Side-chain edits in an antibody Fv against the LexA repressor

The starting Fv covered a patch of strands, loops and a short helical turn on the LexA repressor of a Gammaproteobacteria bacterium, a surface that mixed charged, polar and hydrophobic side chains. All structures and outcomes described here were computed from models of the interface, and none was measured.

Target: MLTDRQRQVLEFIGNYFAQHGYAPKLVEIANALQIRSRGVVHRYIQALVNEGYLEHFPGKSRGLKLTEQFARIGRQGSIPLIGRIAAGSPIEAIPDQEFLDIGVMFNGPDLYSLEVRGDSMINMGIMDGDIVIIKKADSAQEGQVVVALIDGSAATLKRLHYRQDGQIELRAENDNVPNQIYSPDRVQIQGILSGQIRTY

Starting design: VH: EVQLVESGGGLVQPDGSLRLSCAVSGYTFDDGYVMNWIRQTPGKGLEWVASVAPGDYKRYNPSVKGRITISRDGSKNTFYLQMNSLRAEDTAVYYCAKERALRSVRPPDVWGQGTLVTVSS VL: DIQLTQSPSSLSASVGDRVTITCRASKSIFKIVFNYLNWYQQKPGRAPKLLIYAASNLQSGVPSRFSGSGSGTDFTLTISSLQPEDFATYYCQQILIAPYTFGQGTKVEIK

This is the structural model for those sequences.
Amino acid sequence: MLTDRQRQVLEFIGNYFAQHGYAPKLVEIANALQIRSRGVVHRYIQALVNEGYLEHFPGKSRGLKLTEQFARIGRQGSIPLIGRIAAGSPIEAIPDQEFLDIGVMFNGPDLYSLEVRGDSMINMGIMDGDIVIIKKADSAQEGQVVVALIDGSAATLKRLHYRQDGQIELRAENDNVPNQIYSPDRVQIQGILSGQIRTY
Amino acid sequence: EVQLVESGGGLVQPDGSLRLSCAVSGYTFDDGYVMNWIRQTPGKGLEWVASVAPGDYKRYNPSVKGRITISRDGSKNTFYLQMNSLRAEDTAVYYCAKERALRSVRPPDVWGQGTLVTVSS
Amino acid sequence: DIQLTQSPSSLSASVGDRVTITCRASKSIFKIVFNYLNWYQQKPGRAPKLLIYAASNLQSGVPSRFSGSGSGTDFTLTISSLQPEDFATYYCQQILIAPYTFGQGTKVEIK
């Protein structure tokens, strides 16, 4: 079990590795966590080594190495990407260990998610119950899939078309759902489709 | 730059009629702009009156419904406010104000200088 | 209809003071991810001038001493260091649902 300070030290080391590709020096750890003493930092490092999160190679200024135990914690929410698959073909392996990290794939201050109800976008593979990831935006370009608020109340997910007469067409991706045309003052763009997630 | 100039204000008797004009320069109406009429009573705040959008979609404040008609010259850069059956409470400075097309939050960001309408005094 | 109530109705302040004006909506004007509130400045004999849109976004050309905050029903316009040219009346407006209503205004007088 790690103390809060031990956990903070471990998180700093993990983030430093992710940013730089090498270990921080003990002085860099001390400065970042406002620890006055190298001896105190050394005790935190030793505790993390004893708990199995780090290895320490004496005599090197950047002699810390992350273990498999730390790698599992640091990769919380990531999934190994091991290959490519095509129908009737062997899996094409991806050489180095790559990972799918949903948090990295969809990051930024302007993202939000919505649960889809209905099938108006089924021709692009969006089904009832799917989660869509939306980037907040107050305008959108021709052909983007948008969340649009109609008359201040009703929201819809549709493909945007600007008509030459200045009206807005919101196009379903479903042959059985008619497109709808609105005056631009009735349509308030809320964001642009960035992704879609489905679990089974 | 887009500029808006109102005209047609003046003194009118109760139950009278008046037609205000808003001349637009600097842009074409093919871009889907929404035009608003907003009025301000002397010594008081602002009241949205009406709007017209591309496709000739019109909206009215319920307070003026049936007495006021907004329109535009489809081939010209002029918008109109036809006011009928005028009452004392219609005394105000009348502004036209333009919104950008298709944004989530579309404030009237370009305003004319206004034209004064006085109903009997 | 959505009613907007501003407070105070008037205030006096000195150059350099921090000034705060509030606007309260009778119903929430936050929908999905936007607040549908604008702030305007109006000087005598002039048309209103847009300062802030979507509660907190500064309009192009407006000095950075103006800022907006709040969400839902309660909104604030702040002038961080009042200047002589800031003598004016300030209005909030909601544009979520027609009729697009305005607050009653707040008159700011410079001592």

Numbering is sequential along each chain and follows no antibody scheme. Binder residues are labelled heavy or light; all others belong to the target.

Round 1. Heavy Leu102Ile altered a CDR-H3 residue that rested against target Tyr162. All told, the variant was predicted to bind about as well as the starting design, which remained the current lead. The isoleucine only grazed Pro184, suggesting that the lost Tyr162 contact had contributed little.

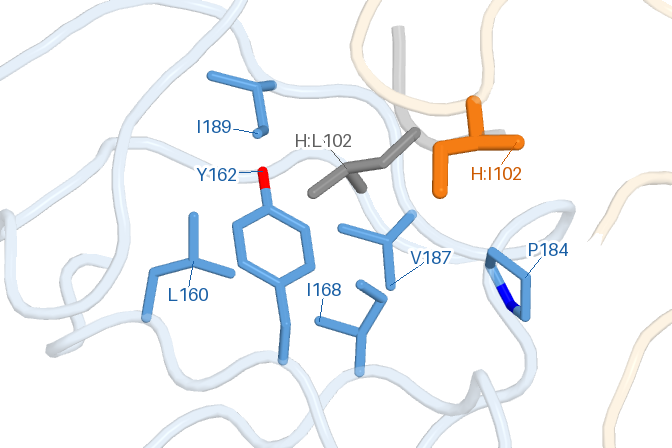
Heavy Leu102Ile near target Tyr162, Ile168 and Pro184, with the old side chain gray, the new one orange and target residues blue. Each close-up shows one of several predicted models, with close polar atoms joined by dashes; the discussion ignores those that don't recur across predictions.

Round 2. Heavy Glu99Arg replaced a CDR-H3 residue with no steady target contact. The edit improved predicted binding and was carried forward. The arginine formed a salt bridge with Asp185, so the gain probably came from exchanging a repelling charge for a complementary one. Heavy Arg106 also traded backbone contacts at Pro184 and Val187 for a salt bridge with Asp138.

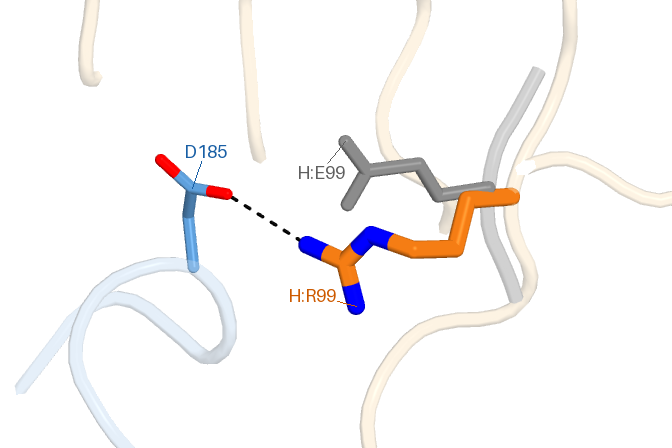
Heavy Glu99Arg with target Asp185.

Round 3. Heavy Leu102Val + heavy Arg103Gly + heavy Val105Pro + light Phe34Tyr changed CDR-H3 and CDR-L1 together. The old heavy residues touched Tyr162, Ile168 and Pro184 (Leu102) and Asp138 (Val105 and, faintly, Arg103), while light Phe34 lay against Lys136, Ala137, Asp138 and Gln190. The combination worsened modelled binding and was dropped. The tyrosine hydrogen-bonded to the Ala137 backbone, but both it and the proline loosened their packing on Asp138. That may have been costly, although no single edit could be blamed.

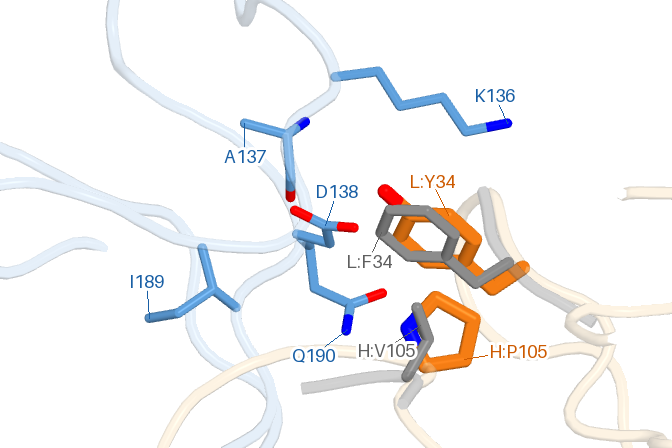
Light Phe34Tyr and heavy Val105Pro with target Lys136, Ala137, Asp138 and Gln190.

Round 4. Heavy Pro54Gln changed a CDR-H2 residue that sat against Gly166 and Pro184 and made a backbone hydrogen bond to Ser183. The variant was a weaker predicted binder than the current lead and was not kept. Glutamine contacted Asp165 and Gly166 but lost Ser183 and Pro184, perhaps because its longer side chain displaced the loop.

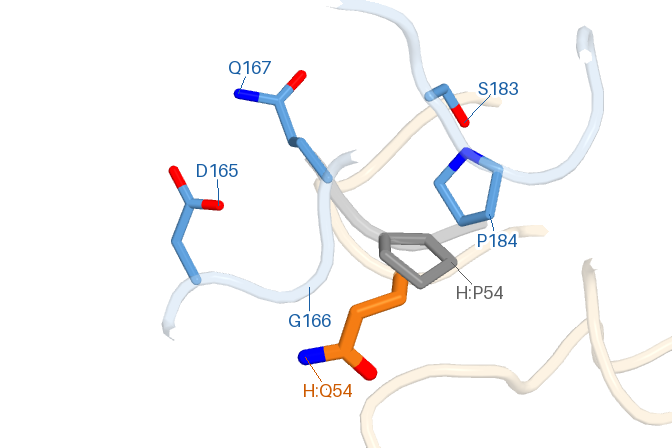
Heavy Pro54Gln with target Asp165, Gly166, Ser183 and Pro184.

Round 5. Light Phe34Trp enlarged the ring lying across Lys136, Ala137, Asp138 and Gln190. Overall, the variant was predicted to bind more strongly, and it became the current lead. Tryptophan kept those contacts and added a hydrogen bond to the Ile189 backbone, plausibly through the indole NH that phenylalanine lacks. CDR-H3 also gained backbone hydrogen bonds to Pro184 and Asp185.

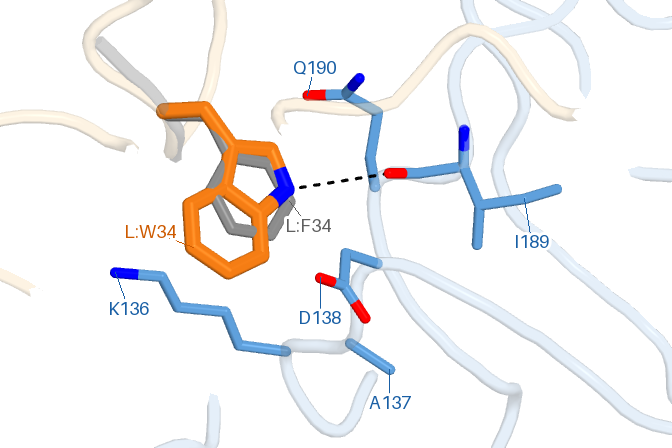
Light Phe34Trp with target Lys136, Ala137, Asp138, Ile189 and Gln190.

Round 6. Heavy Val34Ile extended a CDR-H1 side chain that touched Asp185. The edit did not appreciably move predicted binding and was set aside. Isoleucine met the same aspartate, where an extra methylene apparently offered little.

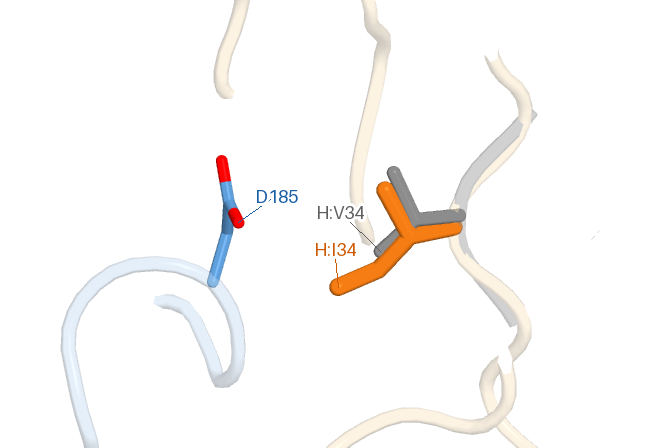
Heavy Val34Ile with target Asp185.

Round 7. Heavy Pro54Arg + heavy Arg99Lys + heavy Ser104Pro + light Leu96Tyr replaced, respectively, the contacts with Gly166, Ser183 and Pro184, a salt bridge to Asp185, a hydrogen bond to the Asp138 backbone and a faint touch on Gln188. Modelled binding became far worse, and the set was discarded. The complex could not be placed reliably, leaving no contacts to interpret. Crowding at heavy position 54 and proline's inability to donate a hydrogen bond were possible causes.

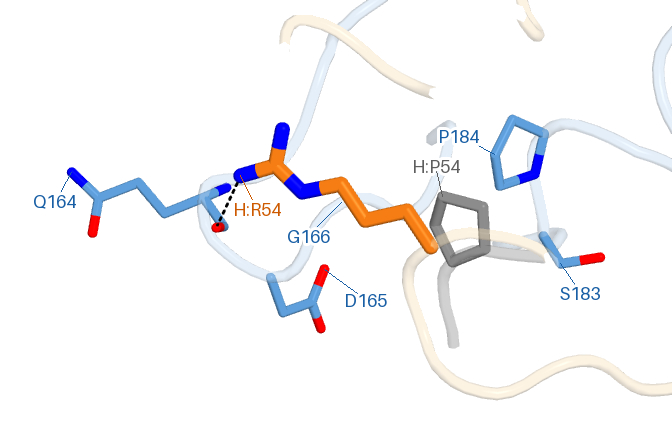
Heavy Pro54Arg with target Asp165, Gly166, Ser183 and Pro184.

Round 8. Heavy Arg59Glu + heavy Arg99His + light Lys31Arg + light Ile95Val altered two arginines that bridged to Asp185, the first also to Asp151. The old light residues touched Leu149 and, marginally, Gln188. This variant was a far weaker predicted binder than the current lead and was dropped. Heavy Glu59 put a negative charge beside Asp185, and heavy His99 offered it only a hydrogen bond. The loss of charge pairing probably outweighed new light-chain hydrogen bonds to Gly152 and Gln188, though the edits were not separated.

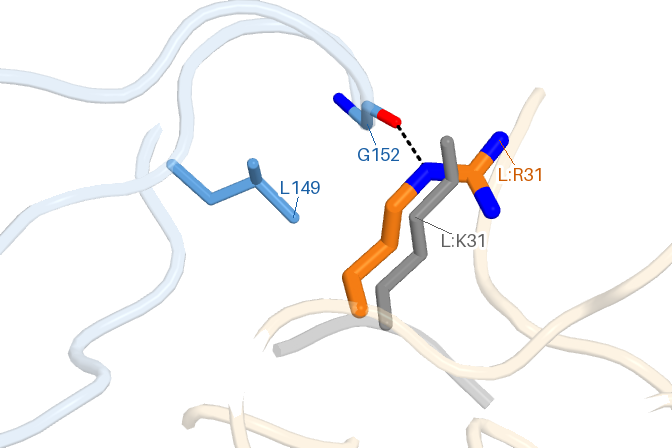
Light Lys31Arg with target Leu149 and Gly152.

Round 9. Heavy Val34Ile + heavy Pro54Ser + heavy Leu102Gln + heavy Val105Ile spanned all three heavy loops. In order, the old residues touched Asp185; Gly166, Ser183 and Pro184; Ile168, Pro184, Val187 and Ile189; and Asp138. Taken together, the edits were predicted to strengthen binding, and all were carried forward. The compact serine preserved the proline's contacts, heavy Ile34 added Pro184, heavy Gln102 lay against Tyr162 and heavy Ile105 stayed on Asp138. Heavy Ser51 gained a hydrogen bond to Asp185, and heavy Arg103 a salt bridge to Asp138. These polar links may have helped, but no one edit could be credited.

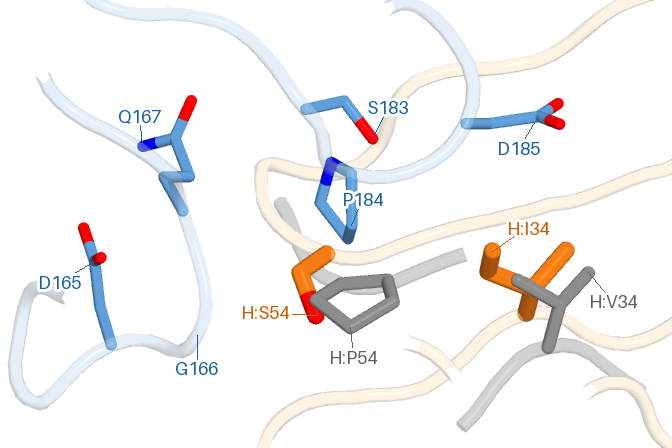
Heavy Pro54Ser and heavy Val34Ile with target Gly166, Ser183, Pro184 and Asp185.

Round 10. Heavy Gly55Ser + heavy Arg59Glu + heavy Ile105Lys + heavy Arg106Glu changed a glycine that brushed Gln167, an arginine paired with Asp151 and Asp185, and two residues contacting Asp138, the latter through a salt bridge. The set severely impaired predicted binding and was not kept. No dependable binding geometry emerged. Repulsion was a plausible cause, since glutamates replaced two arginines that had faced aspartates.

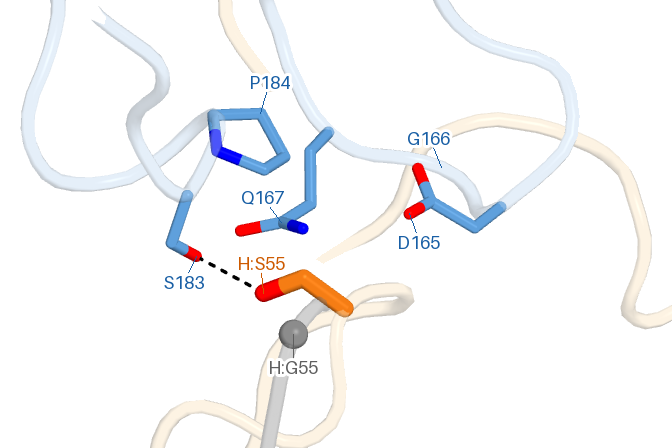
Heavy Gly55Ser with target Asp165, Gly166 and Gln167.

Round 11. Heavy Arg103Leu removed a side chain that bridged to Asp138 and hydrogen-bonded to Ser139. Modelled binding was left essentially alone, and the current lead stood. Leucine rested on Ser139, and heavy Ile105 reached Gln188. The salt bridge seemed dispensable, perhaps because heavy Arg106 already paired with Asp138.

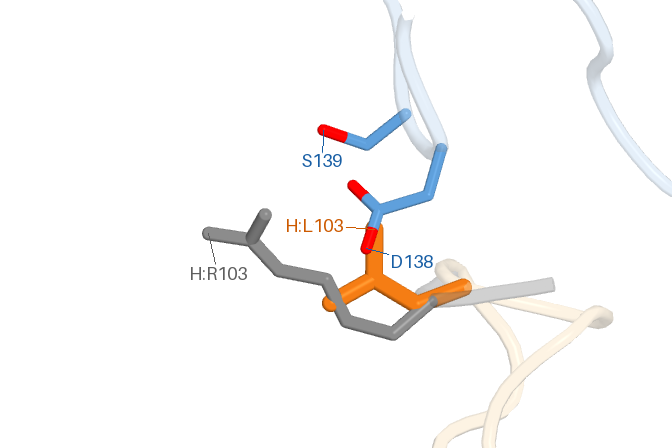
Heavy Arg103Leu with target Asp138 and Ser139.

Round 12. Heavy Ala53Gly deleted a CDR-H2 methyl group that sat against Asp185. The variant was a weaker predicted binder than the current lead and was dropped. Glycine made no lasting contact, and the hydrogen bond from heavy Ser51 to Asp185 disappeared. The methyl probably filled a small space and steadied the loop.

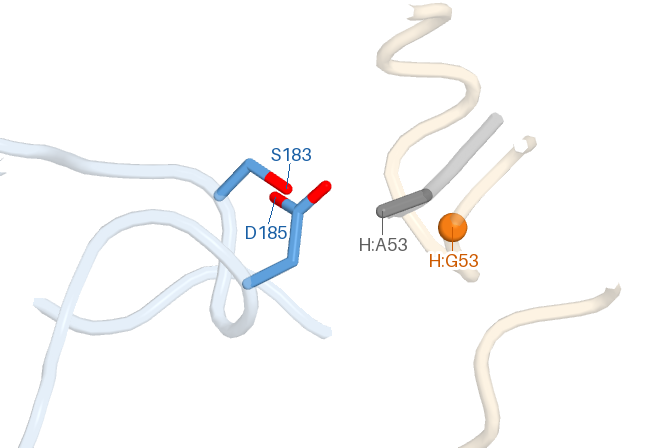
Heavy Ala53Gly with target Ser183 and Asp185.

Round 13. Heavy Arg103Gly, this time alone, removed the arginine contacting Asp138 and Ser139. On balance, the variant was predicted to bind more strongly, and it became the current lead. Glycine made a backbone-to-backbone hydrogen bond with Ile189, and heavy Gln102 gained a backbone hydrogen bond to Tyr162, while heavy Ser104 lost its bonds to Asp138. Since leucine had brought no gain, glycine's flexibility probably let the loop settle against the target strand. In round 3, the accompanying edits or the different lead may have masked this benefit.

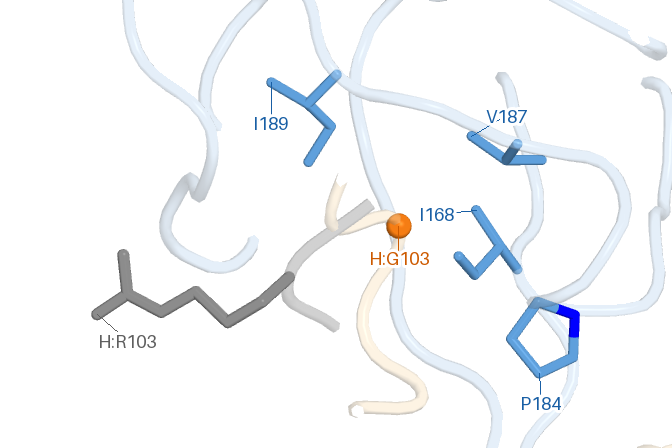
Heavy Arg103Gly with target Ile168, Pro184, Val187 and Ile189, with the old binder laid onto the new pose.

Round 14. Heavy Tyr57Trp enlarged a CDR-H2 ring lying on Ser183, Asp185 and Arg186. The edit made little difference to predicted binding and was not adopted. Tryptophan covered the same residues, suggesting that tyrosine already filled the useful area.

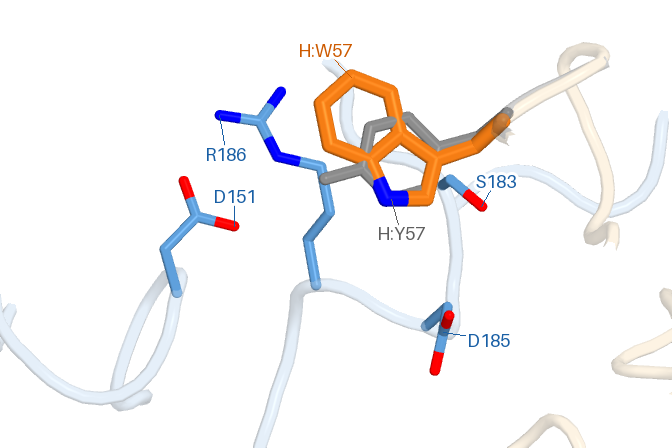
Heavy Tyr57Trp with target Ser183, Asp185 and Arg186.

The best design was that of round 13, with a confidently modelled interface and far better predicted binding than the start. It carried heavy Val34Ile + Pro54Ser + Glu99Arg + Leu102Gln + Arg103Gly + Val105Ile, together with light Phe34Trp.

Final design: VH: EVQLVESGGGLVQPDGSLRLSCAVSGYTFDDGYIMNWIRQTPGKGLEWVASVASGDYKRYNPSVKGRITISRDGSKNTFYLQMNSLRAEDTAVYYCAKRRAQGSIRPPDVWGQGTLVTVSS VL: DIQLTQSPSSLSASVGDRVTITCRASKSIFKIVWNYLNWYQQKPGRAPKLLIYAASNLQSGVPSRFSGSGSGTDFTLTISSLQPEDFATYYCQQILIAPYTFGQGTKVEIK

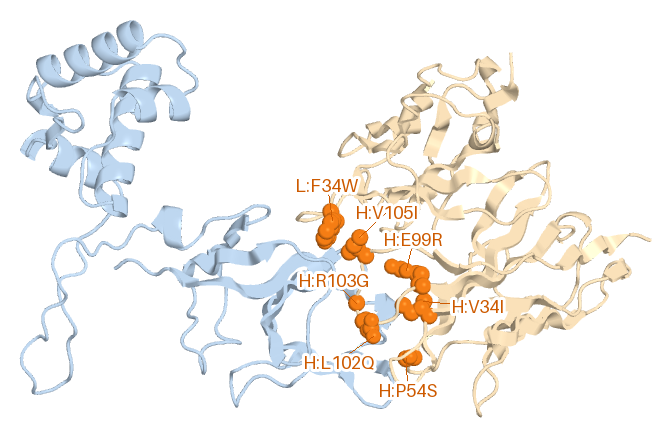
The final complex, with the target pale blue, the binder pale orange and side chains that differ from the start as orange spheres.

The predictions favored a binder that surrounded target Asp185 with arginines at heavy 59 and 99, a hydroxyl at heavy 51 and a methyl at heavy 53, and that met Asp138 with heavy Arg106. They also favored a compact residue at heavy 54, and backbone hydrogen bonds to Ile189 from glycine at heavy 103 and tryptophan at light 34. Light Ile32, Val33 and Tyr36 provided packing around Leu149 and Gln190, though they were never varied. Extra bulk alone at heavy 34 or 57 brought no predicted gain. The models argued against long side chains at heavy 54, glycine at heavy 53 and, mostly on the evidence of combined edits, acidic residues facing the target's aspartates.